# Mutating an antibody Fv against a Thermus lipoyl-binding domain protein

The antibody covered a surface of strands and loops on its target, a lipoyl-binding domain-containing protein from Thermus. There, hydrophobic leucine, proline and valine side chains lay among glutamines and acidic residues able to form hydrogen bonds.

Target sequence: MALKPILMPQLGLTMEEGTFQGFLKGVGEAFRKGEPLFQVETDKALVAVEAEADGVLKEVLAEVGRTYPVGAVLGRYEEVKG

Starting antibody: VH: QVQLQESGPGLVKPSETLSLTCTVSGFSVSRYRLHWVRQAPGKGLEWLGVIQTSGRTTYNTPFTSRLTISVDTSKNQFSLKLSSVTAADTAVYYCARVLPAAFDHWGQGTLVTVSS VL: EIVLTQSPDFQSVTPKEKVTITCRASQSVSNLLHWYQQKPDQSPKLLIKHASTLLSGIPSRFSGSGSGTDFTLTINSLEAEDAATYYCQQGLTFEPTFGQGTKLEIK

In silico complex, binder last:
Amino acid sequence: MALKPILMPQLGLTMEEGTFQGFLKGVGEAFRKGEPLFQVETDKALVAVEAEADGVLKEVLAEVGRTYPVGAVLGRYEEVKG
Amino acid sequence: QVQLQESGPGLVKPSETLSLTCTVSGFSVSRYRLHWVRQAPGKGLEWLGVIQTSGRTTYNTPFTSRLTISVDTSKNQFSLKLSSVTAADTAVYYCARVLPAAFDHWGQGTLVTVSS
Amino acid sequence: EIVLTQSPDFQSVTPKEKVTITCRASQSVSNLLHWYQQKPDQSPKLLIKHASTLLSGIPSRFSGSGSGTDFTLTINSLEAEDAATYYCQQGLTFEPTFGQGTKLEIK
């Protein structure tokens, strides 16, 4: 079963990178579409990024306080069909 | 083990600058958003400001002209300076860490009295 | 600024009673609402994060609920050591805000 990636989003038109501030869920914890899943610090804002689907967090690959480019894989989840 | 410890003078004269240092262990000051919060005797919690992992600061509006928060990564410390103090600045001052979204670790607090 | 309003400001309570404290946010904070306990002469202690997640070592008589703008902290069977001031805090924005506090005293 393939896990789906959680990517650093583009949170502004000119954004090239953001600082990962942590997942709001632990590994093995379920989340619902629209629920805040992780936070990103940009040069302008702290953004709570919402989950795009129901799922279970399976891997945490990003480190808190480290900067990642847009599109970098921060973690992976298993999608739960609803 | 994550720990935060405030230090600095307990008494500051009116019109002078209040200066405090938070020494941390168990994590790097460069990796977390770090906050100062104070509490006047018998009152609620008042957020003062934050230094972000980028080094950018954001201060609560009433303090923007008087407050400076800075970090010293070589000593694993961050600090607060509050200029032109009055008796209204008498409070317990806390340093605290946020991750994720909640203040998960606080220092024990240090009372600063502003008096002649 | 997101304003958090707690209710009640003060409550005198009898041991073993159920106690409910509310926190209302001026705009949605999703589930990024946290609860702290502060005993006299101590720093605040995080009890509940993300509206309902109980921290390790916190007694199971504490629980939290709510989402969006309306949140509740419940102490199911009050114990004497629970006499303290309780604060809610939103973590949605760079500028965290705290409720004004709810003081619980034992009768």

All structures and binding effects here are a model's estimates, not measurements. Numbering runs sequentially along each chain. Antibody residues are labelled heavy or light, and the others belong to the target.

## Heavy arginine 31 to lysine, light phenylalanine 94 to isoleucine

Heavy Arg31 formed a salt bridge with Glu63 and a hydrogen bond to the Val64 backbone, while light Phe94 lay against Glu41, Ala45 and Leu46. The prediction for this mutant: no change in binding. Lysine kept only the salt bridge and isoleucine only Leu46, so the contacts did not explain the tie. The starting design was retained.

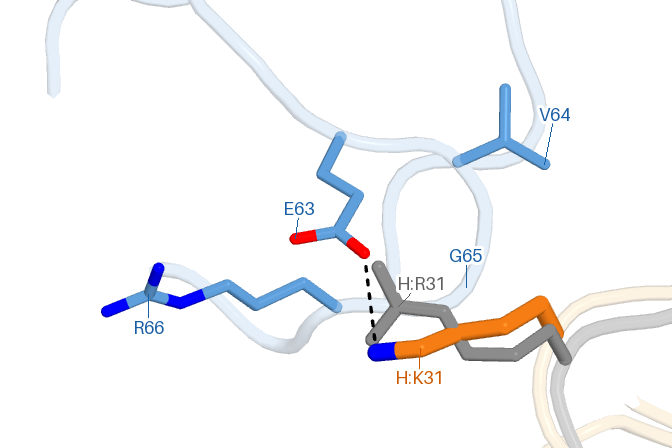
Heavy arginine 31 to lysine near Glu63 and Val64, with the old side chain gray, the new one orange and target residues blue. Only one of the repeated predictions is pictured each time, with dashes for its possible hydrogen bonds; the text goes by what most predictions agree on, which may be fewer bonds.

## Heavy arginine 33 to tyrosine, light leucine 92 to phenylalanine

Heavy Arg33 rested on Leu46, and light Leu92 grazed Gln39, Leu46 and Ala48. The model suggested that these mutations left affinity far lower than before. It could not place the antibody reliably. Either ring may have crowded the interface, or the lost positive charge may have mattered.

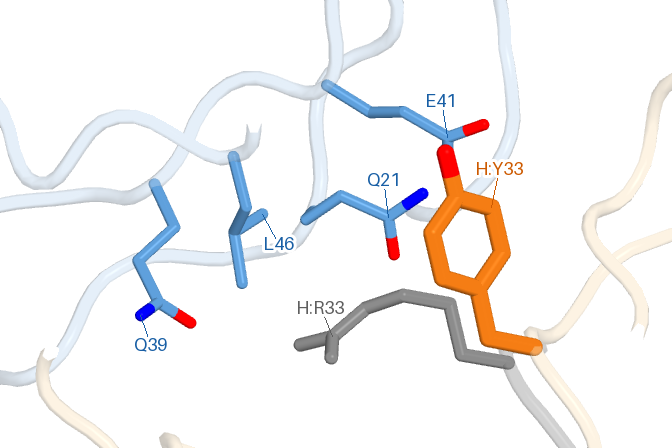
Heavy arginine 33 to tyrosine, overlaid on the earlier pose near Gln39 and Leu46.

## Heavy arginine 33 to proline, light leucine 92 to serine

The same two residues beside Leu46 were exchanged for smaller ones. With these in place, the antibody was expected to bind far worse. Again no dependable complex emerged. Since larger and smaller replacements both failed, losing arginine was a plausible common cause, although neither position was tested alone.

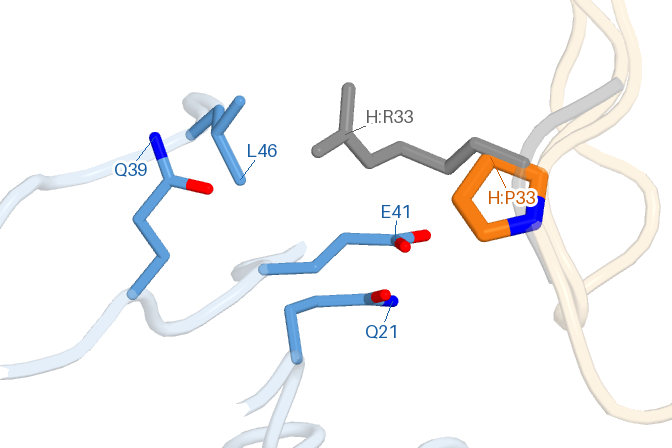
Heavy arginine 33 to proline, overlaid on the earlier pose near Gln39 and Leu46.

## Heavy proline 100 to glutamine

Heavy Pro100, in CDR-H3, sat against Leu24. Glutamine gave a better predicted binder, which became the best design so far. It still touched Leu24, while heavy Arg56 lost its hydrogen bond to the Asp43 backbone and heavy Leu99 lost its packing against Val64. These contacts did not explain the gain; removing proline's backbone constraint may have relaxed the loop.

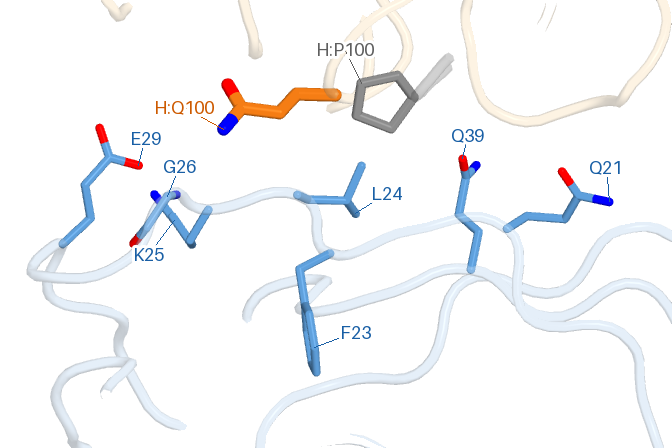
Heavy proline 100 to glutamine near Phe23 and Leu24.

## Light histidine 50 to tryptophan

Light His50, in CDR-L2, also touched Leu24. The model suggested that tryptophan left affinity below that of the best design so far. The larger ring reached Lys25 as well, and the two contacts just lost returned. However, heavy Gln100 traded Leu24 for a hydrogen bond to the Phe23 backbone, so disturbed packing around Leu24 may have outweighed the additions.

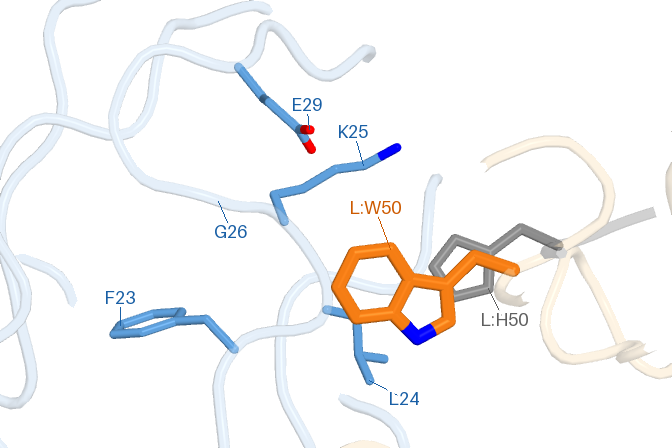
Light histidine 50 to tryptophan near Leu24 and Lys25.

## Heavy glutamine 100 to tryptophan

Heavy Gln100 lay against Leu24. With tryptophan in its place, the antibody was expected to bind much more weakly. Its position on the target became uncertain, perhaps because a site that accepted proline and glutamine lacked room for a rigid double ring.

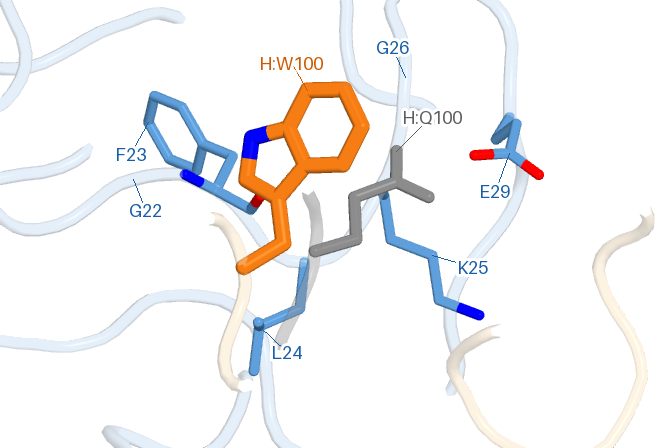
Heavy glutamine 100 to tryptophan near Phe23 and Leu24.

## Heavy arginine 31 to lysine, heavy glutamine 52 to threonine

By this stage, heavy Arg31 only brushed Val64, as heavy Gln52 did Glu41. The computed result: a better binder, and both mutations were carried forward. Lysine still skimmed Val64, and threonine made no lasting contact. The contacts offered no explanation, and neither mutation could be credited alone.

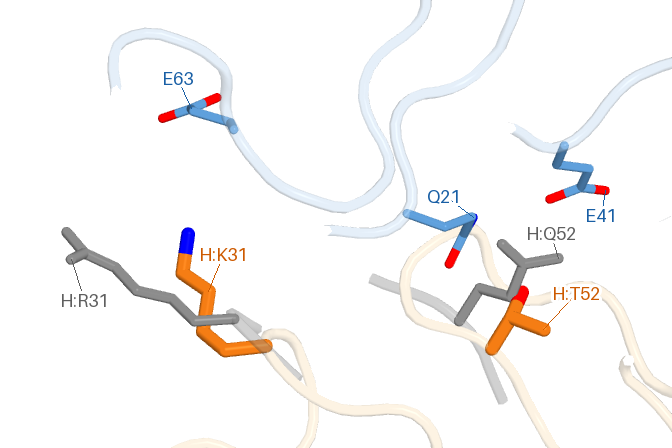
Heavy arginine 31 to lysine and heavy glutamine 52 to threonine, with Gln21, Glu41 and Glu63.

## Light phenylalanine 94 to threonine

Light Phe94, in CDR-L3, covered Glu41, Ala45 and Leu46. Threonine left the modelled affinity lower than before. It hydrogen-bonded to the Leu46 backbone, and the heavy chain gained contacts with Gln21, Glu63 and Gly65, but heavy Arg33 lost a hydrogen bond to Gln39. A small polar residue probably could not replace the broad hydrophobic cover.

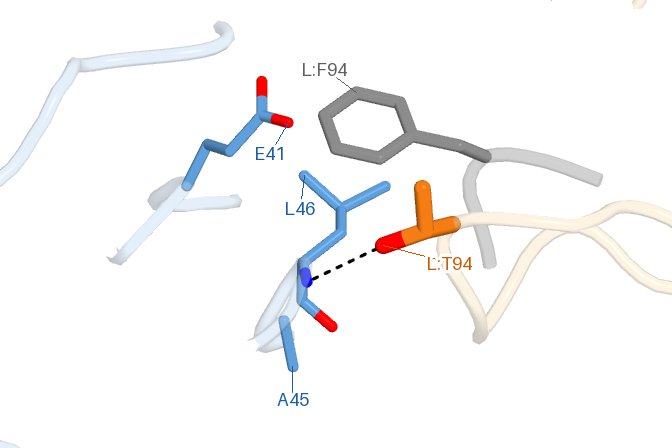
Light phenylalanine 94 to threonine near Glu41, Ala45 and Leu46.

## Heavy alanine 101 to serine, light asparagine 31 to lysine

Heavy Ala101 scarcely reached Leu24 and Gln39, while light Asn31 hydrogen-bonded to Glu35. With both mutations, the antibody was predicted to bind far worse. No reliable arrangement was found. Although lysine complements glutamate in charge, it may have been too long here, or serine's hydroxyl may have fitted poorly.

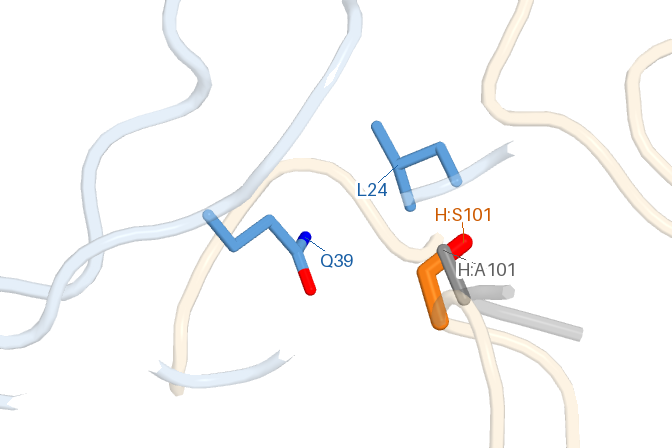
Heavy alanine 101 to serine near Leu24 and Gln39.

## Heavy threonine 57 to isoleucine, light phenylalanine 94 to tryptophan

Heavy Thr57 had no persistent target contact, and light Phe94 spanned Glu41, Ala45 and Leu46. The pair gave a better predicted binder, now the best design so far. Tryptophan kept those contacts and added Gln21, while isoleucine still did not engage the target. The wider ring was the likelier cause, though its effect was not isolated.

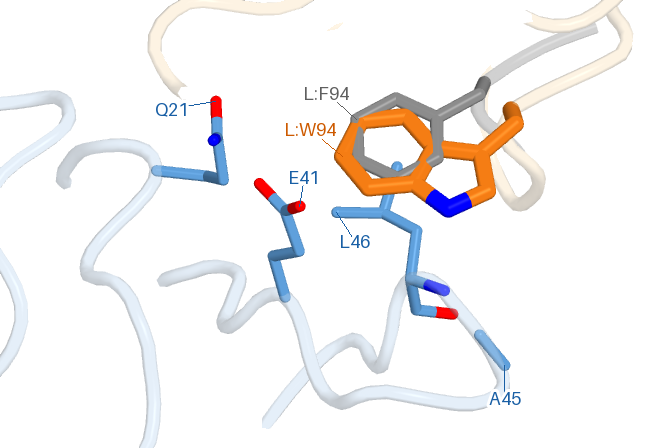
Light phenylalanine 94 to tryptophan near Gln21, Glu41, Ala45 and Leu46.

## Heavy arginine 56 to glutamate, light serine 30 to glutamate

Heavy Arg56 skirted the stretch from Glu41 to Lys44, and light Ser30 touched Pro36. The model suggested that two glutamates left affinity far lower. It settled on no clear binding mode. Repulsion was a likely reason, with Glu41 and Asp43 near one position and Glu35 near the other.

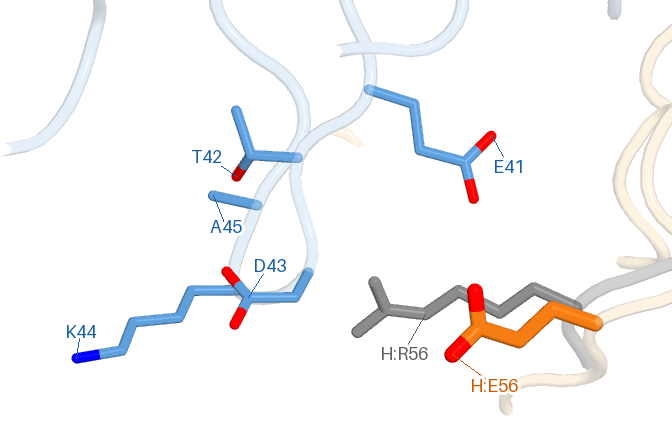
Heavy arginine 56 to glutamate, overlaid on the earlier pose near Glu41 and Asp43.

## Light leucine 92 to tyrosine

Light Leu92 made glancing contact with Gln39, Leu46 and Ala48. With tyrosine there, the antibody was expected to bind worse. The ring pressed against Ala48, but may have suited the available space less well than leucine's branched shape.

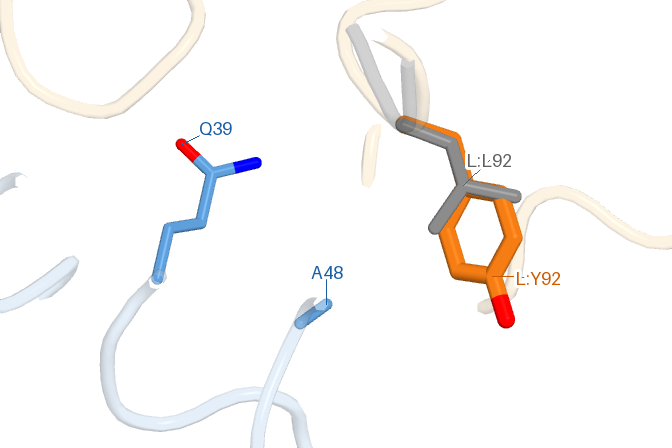
Light leucine 92 to tyrosine near Gln39 and Ala48.

## Light asparagine 31 to leucine, light glycine 91 to tryptophan

Light Asn31 hydrogen-bonded to Glu35 and touched Pro36, while the backbone of light Gly91 hydrogen-bonded to Gln39. The prediction: a far worse binder, with no trustworthy placement. Leucine's side chain cannot form hydrogen bonds, and tryptophan needs much more room than glycine. Either could have been responsible.

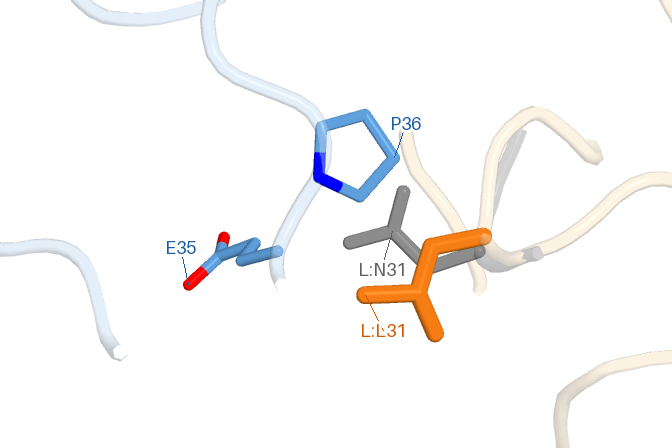
Light asparagine 31 to leucine near Glu35 and Pro36.

## Light leucine 92 to tyrosine, light tryptophan 94 to phenylalanine

Light Leu92 grazed Gln39, Leu46 and Ala48, and light Trp94 covered Gln21, Glu41, Ala45 and Leu46. The mutations left computed affinity lower than before. Tyrosine again met Ala48, while phenylalanine held only Glu41 and Leu46. Because tyrosine was unfavorable alone, the smaller ring's share remained unclear.

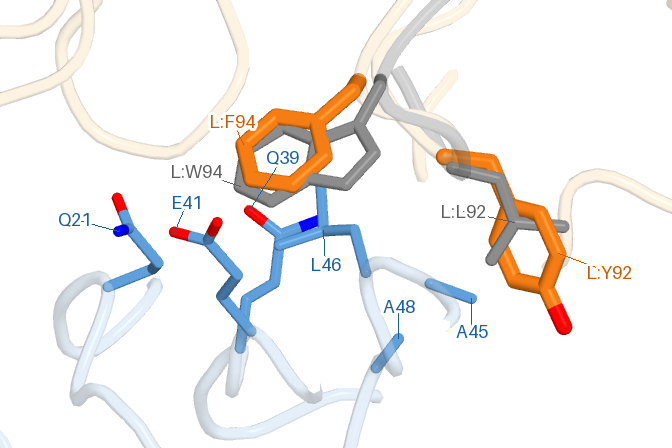
Light leucine 92 to tyrosine and light tryptophan 94 to phenylalanine, with Glu41, Leu46 and Ala48.

## Heavy phenylalanine 103 to leucine

Heavy Phe103, in CDR-H3, had no consistent partner on the target. With leucine in place, the antibody was expected to bind about the same, and the mutation was not kept. Leucine also lacked a partner, which probably explained the tolerance.

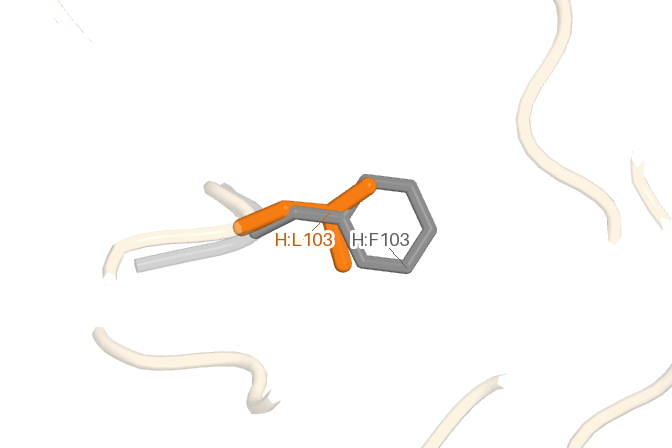
Heavy phenylalanine 103 to leucine, with no target residue close enough to show.

## Light serine 30 to tryptophan, light tryptophan 94 to glutamine

Light Ser30 touched Pro36, and light Trp94 lay across Gln21, Glu41, Ala45 and Leu46. This mutant was a far worse predicted binder. The new tryptophan covered Gly34 through Pro36, but glutamine retained only Leu46. The antibody shifted: among other changes, heavy Arg33 left Gln39 for Glu41 and Leu46, and heavy Ser54 lost its hydrogen bond to Glu41. Either added bulk or lost cover could have moved it.

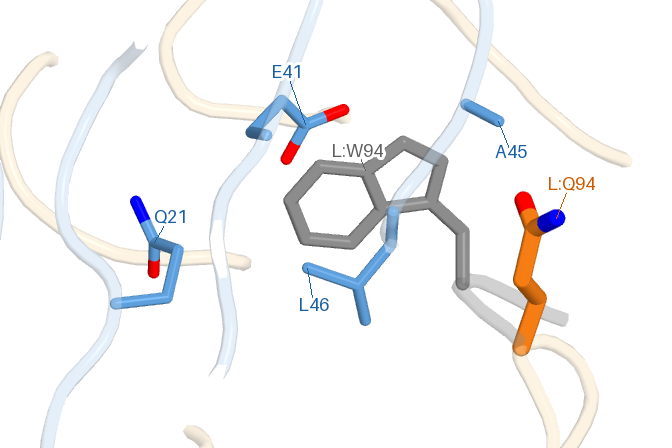
Light tryptophan 94 to glutamine near Gln21, Glu41, Ala45 and Leu46.

## Heavy threonine 53 to isoleucine, light tryptophan 94 to arginine

Heavy Thr53 hydrogen-bonded to Gln21 and rested on Val64, while light Trp94 covered the patch around Leu46. The model suggested that the mutations lowered affinity. Isoleucine touched Val64 and Gly65 but lost the hydrogen bond. Arginine touched Ala45 and formed a salt bridge with Glu41, which apparently did not compensate for the losses.

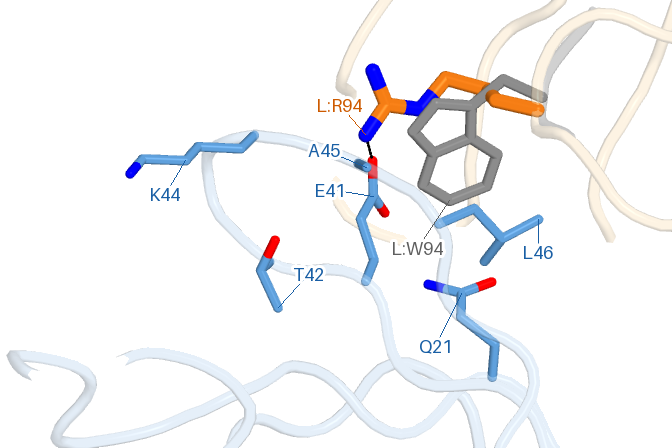
Light tryptophan 94 to arginine near Glu41, Ala45 and Leu46.

## The final design and what the target wants

The best design overall carried heavy arginine 31 to lysine, heavy glutamine 52 to threonine, heavy threonine 57 to isoleucine, heavy proline 100 to glutamine and light phenylalanine 94 to tryptophan. It was predicted to bind far better than the start, through a confidently modelled interface.

Final antibody: VH: QVQLQESGPGLVKPSETLSLTCTVSGFSVSKYRLHWVRQAPGKGLEWLGVITTSGRITYNTPFTSRLTISVDTSKNQFSLKLSSVTAADTAVYYCARVLQAAFDHWGQGTLVTVSS VL: EIVLTQSPDFQSVTPKEKVTITCRASQSVSNLLHWYQQKPDQSPKLLIKHASTLLSGIPSRFSGSGSGTDFTLTINSLEAEDAATYYCQQGLTWEPTFGQGTKLEIK

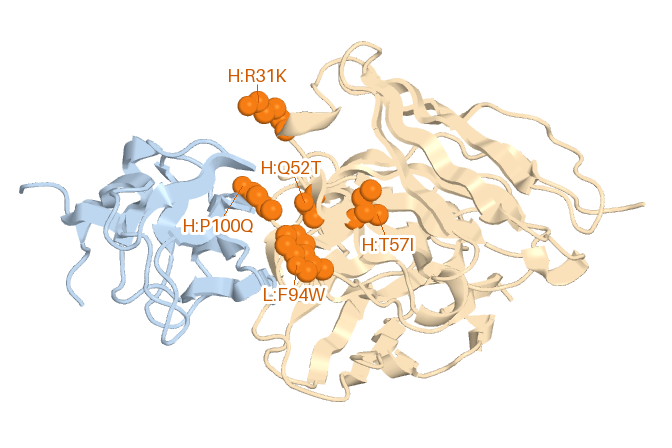
The final complex, with the target pale blue, the antibody pale orange and mutated side chains as orange spheres.

The predictions favored a large hydrophobic side chain at light 94, with tryptophan reaching across Gln21, Glu41, Ala45 and Leu46. Around Leu24 they favored moderate size, as in heavy Gln100, light Leu32 and light His50, while light Ser30, Asn31 and Leu32 rested on Pro36.

They also favored keeping hydrogen-bond partners for the target's polar residues: light Asn31 for Glu35, heavy Arg33 and the light Gly91 backbone for Gln39, and the small hydroxyl-bearing heavy Thr53 and Ser54 for Gln21 and Glu41, respectively.

Single mutations argued against tryptophan at heavy 100 or light 50, tyrosine at light 92 and threonine at light 94. Paired mutations argued, less specifically, against replacing heavy Arg33 or light Asn31 and against adding negative charge beside the acidic loops. On this surface, an extra contact did not by itself mean better predicted binding.